The target is a DUF559 domain-containing protein from Actinomycetes.

Target sequence, possibly a single domain of the protein: MALENEKYVLDLCDEVLGQPARRQHRFDGLLGDPSPKTGRQVKLPVDAYWPDLKLIVEFYERQHSESVKHFDKPDVMTVSGVHRGIQRAIYDQRRFDYAKEHGLTVIAIEMKEFTVVKKKIVPNDTSDIKIVKKHLAAFLK

Starting nanobody, numbered sequentially rather than by an antibody scheme: QVQLVESGGGLVQAGGSLRLSCAASGSIFSINVVGWYRQAPGKQRELVAAIDGDDDKYYADSVKGRFTLSRDNAKNTVYLQMNSLKPEDTAVYYCNVLGRGGYWGQGTQVTVSS

The two are predicted to dock like this:
Amino acid sequence: MALENEKYVLDLCDEVLGQPARRQHRFDGLLGDPSPKTGRQVKLPVDAYWPDLKLIVEFYERQHSESVKHFDKPDVMTVSGVHRGIQRAIYDQRRFDYAKEHGLTVIAIEMKEFTVVKKKIVPNDTSDIKIVKKHLAAFLK
Amino acid sequence: QVQLVESGGGLVQAGGSLRLSCAASGSIFSINVVGWYRQAPGKQRELVAAIDGDDDKYYADSVKGRFTLSRDNAKNTVYLQMNSLKPEDTAVYYCNVLGRGGYWGQGTQVTVSS
């Protein structure tokens, strides 16, 4: 996982919005599926949360290189026997559903919207700020 | 603009079968996860089944063994084959691309009579 790309984009969001997010925030009612072994559910994090704005921003990275099946380590343990990529998509949708239920907005910003070389965003302040401002337009004063 | 349209709902007796279709206006299924949700009156919308571009599949426990997903890329369509239907399966069924927001179509009504 390329945390540098996420941090870069979310730092731009903080700058454009003029206030810092709560990063990796967990809501009490936003849960992953129960563990098949323990029955325990964990809270799902969102990448960035601005409480005063009722805004969540998620950074979507095309990381499905792990969609290559691990035949040497087959694992049917994912909740409901779900492949990792499907589980991620289910959780991504669950974040949107939770936000709608609680008067929050989710904006997803995708890494492919930026200039990417070797899985790393090449910073370009002028164009990158425009991308972020376009997504966040409803929240700018 | 890619749109998803649900069809294939109807009235069926318990134990019967229906096949739902989720048709896209463009070629989106090879890179997206498509899910079927259902919502009965007075209940929350729940995920029933999902399929990715590699034909990996998810089924909710309540439908495992009875519902089967398939995809026809040439027709830009995902199918949900529903067998051994129960009155508890009565709901409006929706398809959507998971993780792209809360936009939901009209859905297709499935009614299972006892």

All structures and binding effects described here are computed predictions, not experimental measurements.

The first design makes the substitution D52→S in the nanobody's CDR2, and predicted binding is essentially unchanged. Serine rests against target I86 just as aspartate does, which suggests that this contact does not need a negative charge. Binder R100 also gains a hydrogen bond to target Q63, with no evident benefit. The starting sequence remains the current lead.

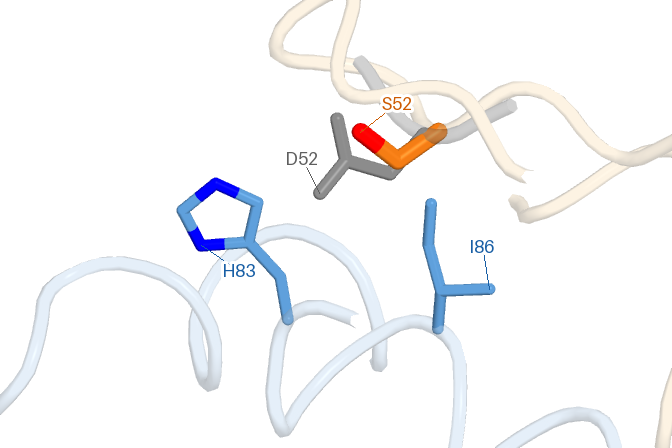
D52→S beside target H83 and I86, with the old side chain in gray, the new one in orange and target residues in blue. Each close-up shows one of several predicted models, with close polar atoms joined by dashes; the text follows the consensus of the predictions, so the two can differ.

At the same position, D52→P gives a large predicted loss. The model finds no convincing way to dock this variant. Proline restricts the backbone and has no amide hydrogen to donate, so it may distort the part of CDR2 that meets target I86.

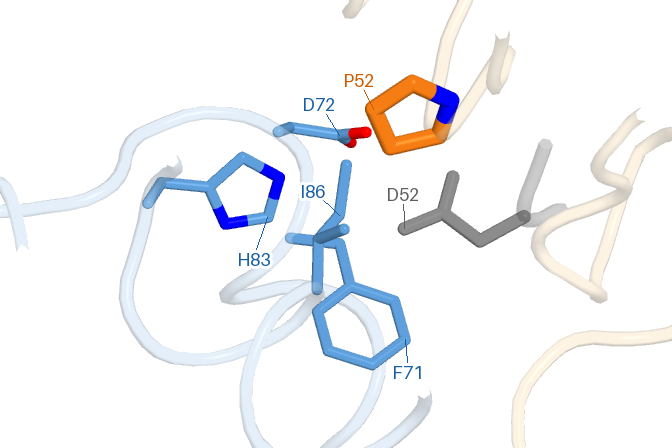
D52→P with target F71, D72, H83 and I86.

V33→P, in CDR1, is predicted to bind far worse. Valine lies against I86 and A89, a nonpolar patch on the target's helical surface, whereas the proline variant has no reliable placement. Since both side chains are small and nonpolar, backbone geometry is the likelier problem.

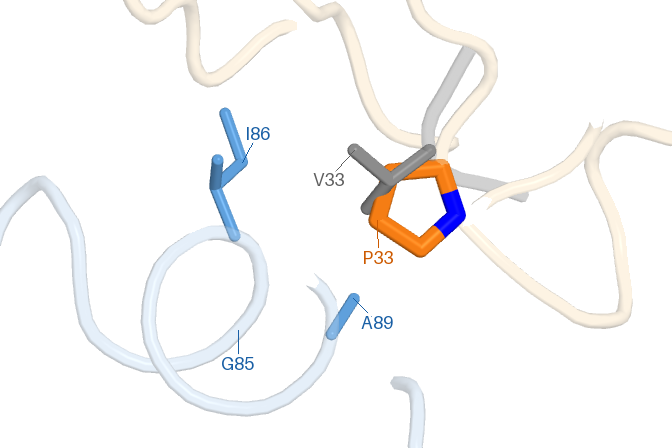
V33→P with target G85, I86 and A89.

Also in CDR1, S30→R is computed to be neutral. Neither serine nor arginine holds a lasting contact with the target, so the added charge appears to have no partner. The lead keeps serine.

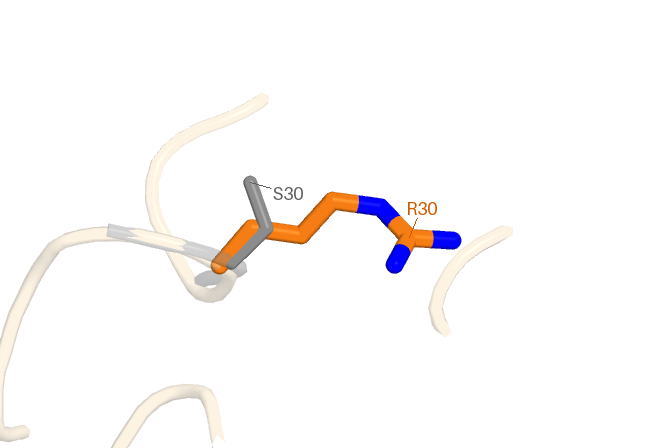
S30→R, with no target residue near enough to be drawn.

In CDR3, G101→K is predicted to weaken binding. The glycine's backbone hydrogen-bonds to target Q93. Lysine instead leans on target F96, and the nanobody shifts on the surface. The new packing apparently does not repay the disturbance to the loop.

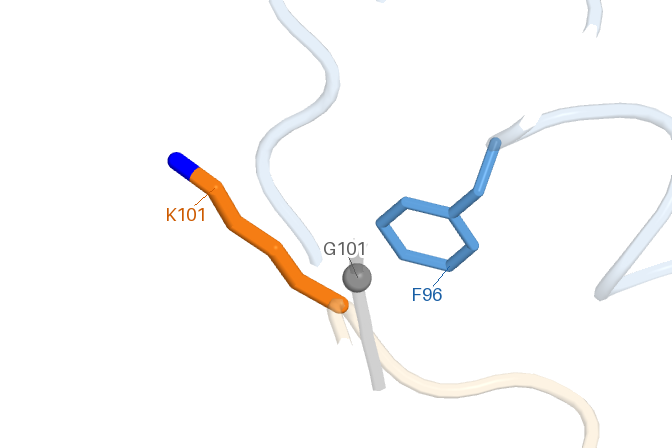
G101→K next to target F96.

I31→E, in CDR1, yields a predicted gain. Isoleucine only grazes target R62, while glutamate forms a salt bridge with target K112. An acid plausibly suits these basic neighbors better than a hydrocarbon does. Although the hydrogen bond from binder G101 to target Q93 is lost, this design becomes the current lead.

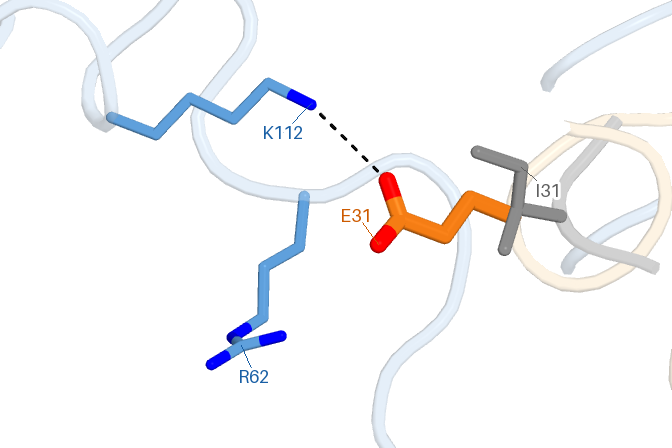
I31→E with target R62 and K112.

On this new background, G101→E is computed to be unfavorable. Glycine now just brushes target F96, and glutamate packs against that ring, as lysine did. With both charges faring worse, the likely cost is adding a long side chain or giving up glycine's backbone freedom.

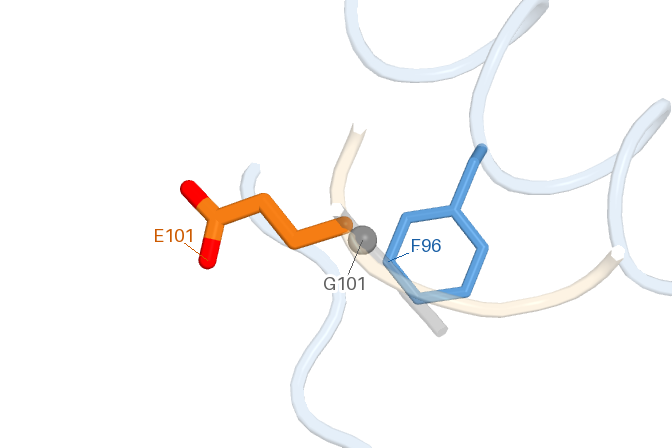
G101→E next to target F96.

The neighboring CDR3 substitution R100→H is predicted to weaken binding sharply. Arginine forms a salt bridge with E110 on a target strand. Histidine, shorter and mostly uncharged at neutral pH, loses that pairing and makes only glancing contact with target Q93 and F96. Both reach and positive charge probably matter here.

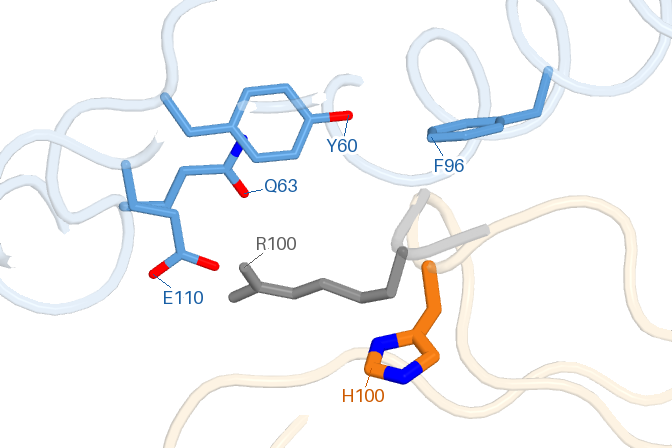
R100→H with target Y60, Q63, F96 and E110.

L98→G, also in CDR3, leaves predicted binding about level with the current lead. Leucine packs against target A89, I90 and Q93. Glycine instead makes a backbone-to-backbone hydrogen bond with target Q63, and the nanobody repositions. Binder V33 trades target A89 for G85, and binder Q44 reaches target F96 and the backbone of V106. Meanwhile, binder E31 loses its salt bridge and binder L47 leaves target I90. The similar outcome seems to reflect a different set of contacts, so it does not show that leucine is idle. Leucine stays.

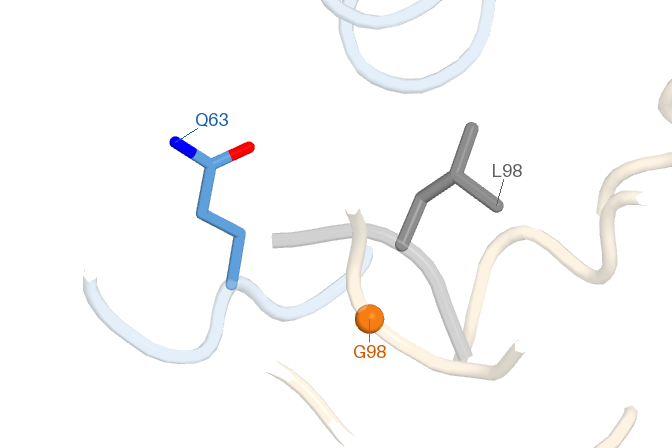
L98→G near target Q63, with the old binder laid onto the new pose.

One residue along, G99→S brings a large predicted loss. Glycine hydrogen-bonds through its backbone to target Y60 and Q93. Serine keeps the Q93 bond, packs against target Y60 and D92, and hydrogen-bonds to D92. However, the backbone bond to Y60 disappears, as do the salt bridges from binder E31 to target K112 and from binder R100 to target E110. Even a small side chain may displace the loop enough to cost more than it adds.

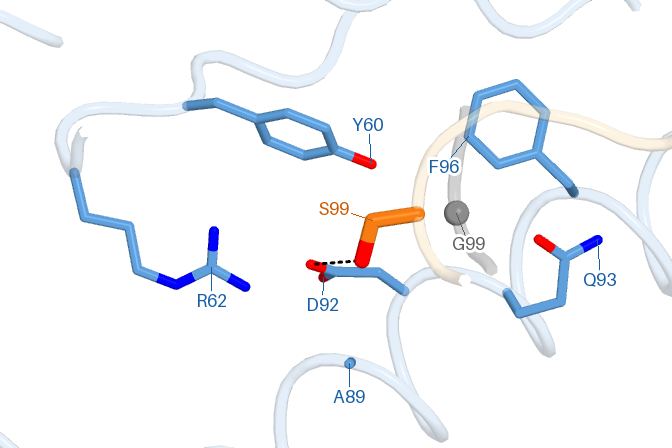
G99→S among target Y60, R62, A89, D92, Q93 and F96.

Back in CDR2, D54→Y makes little predicted difference and is not kept. Aspartate sits at the fringe of target H64 and V68, and tyrosine settles on no consistent partner. An aromatic ring seems to offer little where it has nothing to lie against.

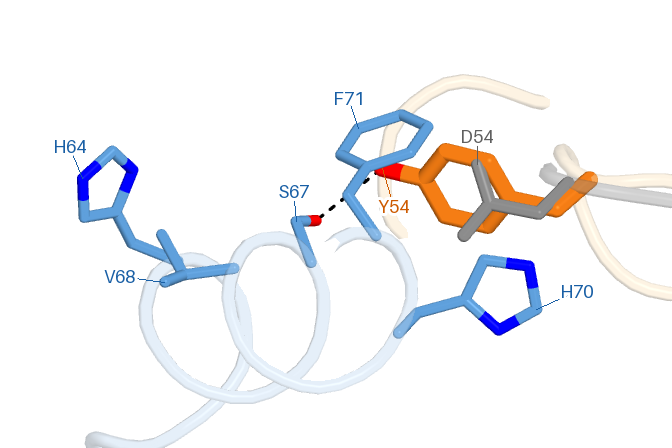
D54→Y near target H64, S67, V68, H70 and F71.

With D52→Y, the nanobody is predicted to bind much worse. Aspartate's contact with target I86 gives way to a complex that cannot be modelled with confidence. Taken with the serine and proline designs, this suggests that position 52 needs a small residue that leaves the backbone unconstrained.

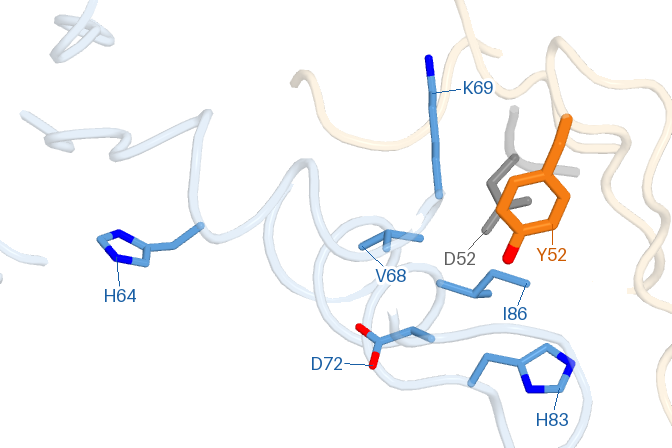
D52→Y with target H64, V68, K69, D72, H83 and I86.

G99→W, in CDR3, is computed to be strongly unfavorable. No dependable binding arrangement replaces the one in which glycine's backbone bonds to target Y60 and Q93. Serine and tryptophan differ greatly in size yet both fare badly, so the loop probably lies too close to the target here for any side chain.

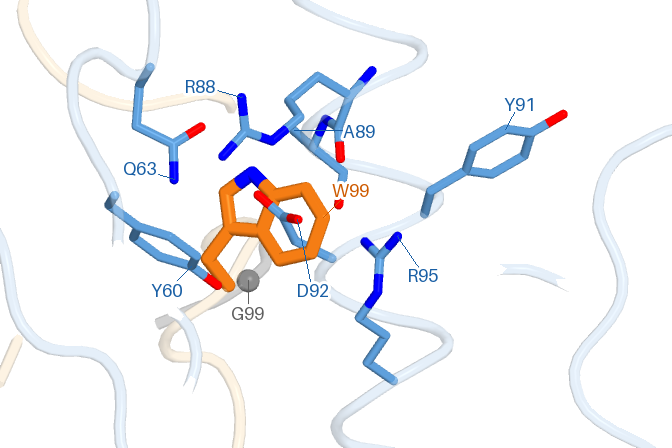
G99→W laid onto the earlier design's pose, near target Y60, Q63, A89 and D92.

Predicted binding holds steady with K57→Y in CDR2. Lysine and tyrosine each only skim target I86, so the chemistry at this position seems to matter little. The current lead is unchanged.

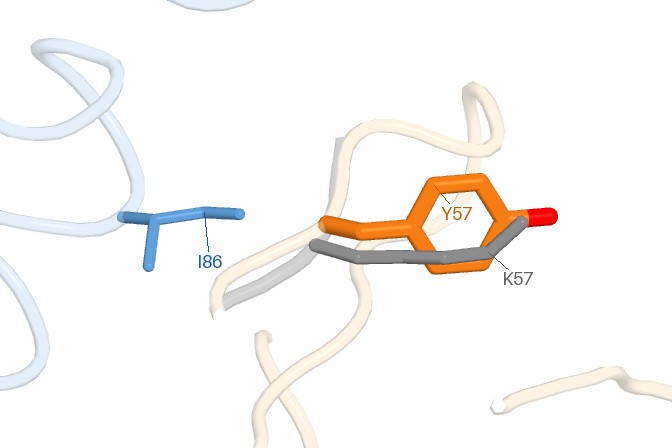
K57→Y beside target I86.

G102→P, in CDR3, is predicted to strengthen binding. Glycine has no persistent contact, whereas proline packs against F96 and K100 on the target's helical surface. Its ring suits an aromatic face and the hydrocarbon stretch of a lysine, and it may also steady the loop. Binder G101 regains its backbone bond to target Q93 and framework W104 now meets that same glutamine, though binder Y58 loses touch with target I90. This design, carrying I31→E + G102→P, becomes the current lead.

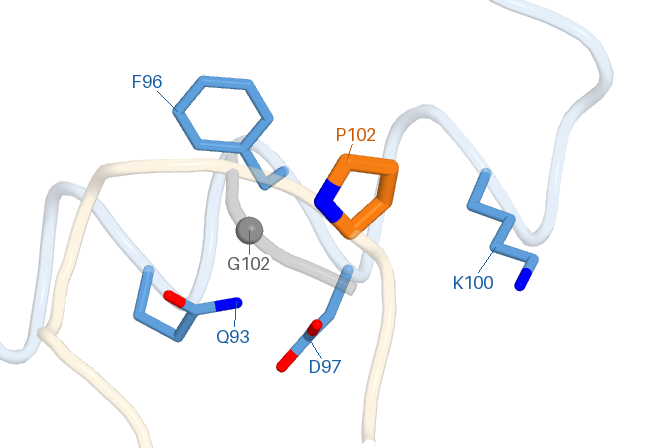
G102→P with target Q93, F96, D97 and K100, the old binder laid onto the new pose.

A large predicted loss follows L98→Y in CDR3. Leucine fits against target A89, I90 and Q93, but the tyrosine variant cannot be placed with any certainty. Because glycine is tolerated here through a change of pose, excess bulk is a reasonable explanation.

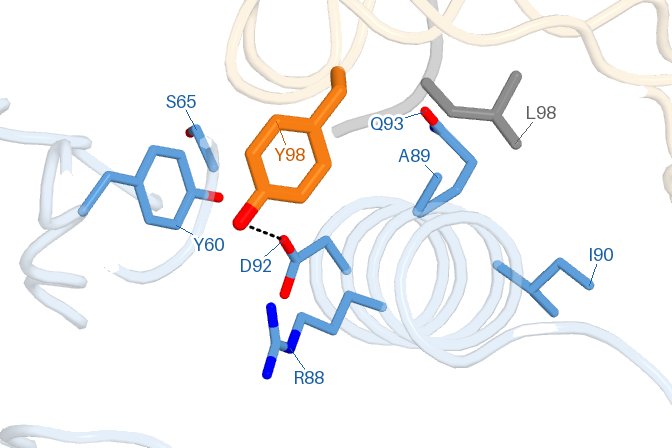
L98→Y with target Y60, A89, I90, D92 and Q93.

Y58→Q, in CDR2, is predicted to bind better. Tyrosine packs against target V82 and I86, and glutamine keeps only the I86 contact. Binder D56 loses a hydrogen bond to target H83, while framework W104 gains packing against target D97. The local contacts do not explain the gain, though a slimmer side chain may let the nanobody seat better elsewhere. The substitution is carried forward.

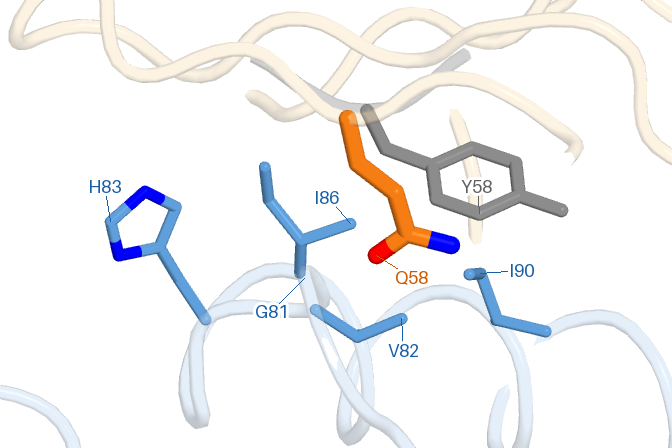
Y58→Q with target G81, V82, H83, I86 and I90.

The best design overall combines I31→E + Y58→Q + G102→P. It is predicted to bind far better than the starting nanobody, and its interface is modelled with confidence.

Final sequence: QVQLVESGGGLVQAGGSLRLSCAASGSIFSENVVGWYRQAPGKQRELVAAIDGDDDKQYADSVKGRFTLSRDNAKNTVYLQMNSLKPEDTAVYYCNVLGRGPYWGQGTQVTVSS

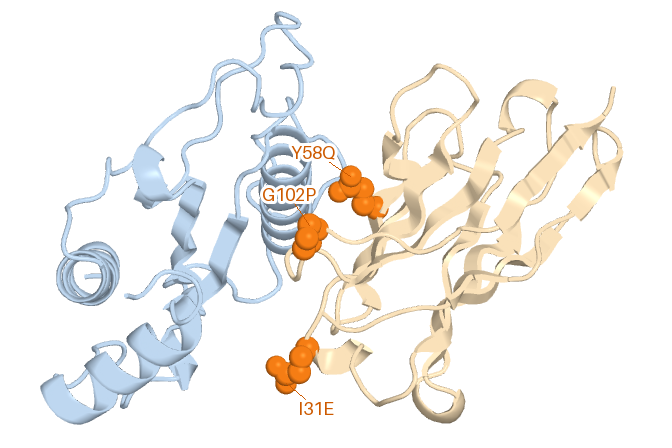
The whole final complex, with the target in pale blue, the binder in pale orange and the side chains that differ from the start as orange spheres.

The predictions favor a binder that covers the target's helical face from I86 to K100. Target I86, A89 and I90 take moderately sized nonpolar side chains, supplied by binder V33, L47 and L98. Around that patch, a small polar residue at binder 52 and glutamine at 58 meet target I86, while binder D56 rests on target H83.

In CDR3, the predictions favor glycine at 99 and 101, whose backbones bond to target Q93 and, for G99, also to Y60. Position 100 calls for arginine's long, positive side chain to reach target E110. Proline at 102 covers target F96 and K100, and binder W104 packs against target Q93 and D97, hydrogen-bonding to the latter. Glutamate is also favored at binder 31, although its salt bridge with target K112 is not among the final design's contacts.

The computed results argue against proline at binder 33 or 52, bulky rings at 52 or 98, side chains at 99, long charged residues at 101 and histidine at 100. The substitutions tried at 30, 54 and 57, where contact is faint or absent, make little predicted difference.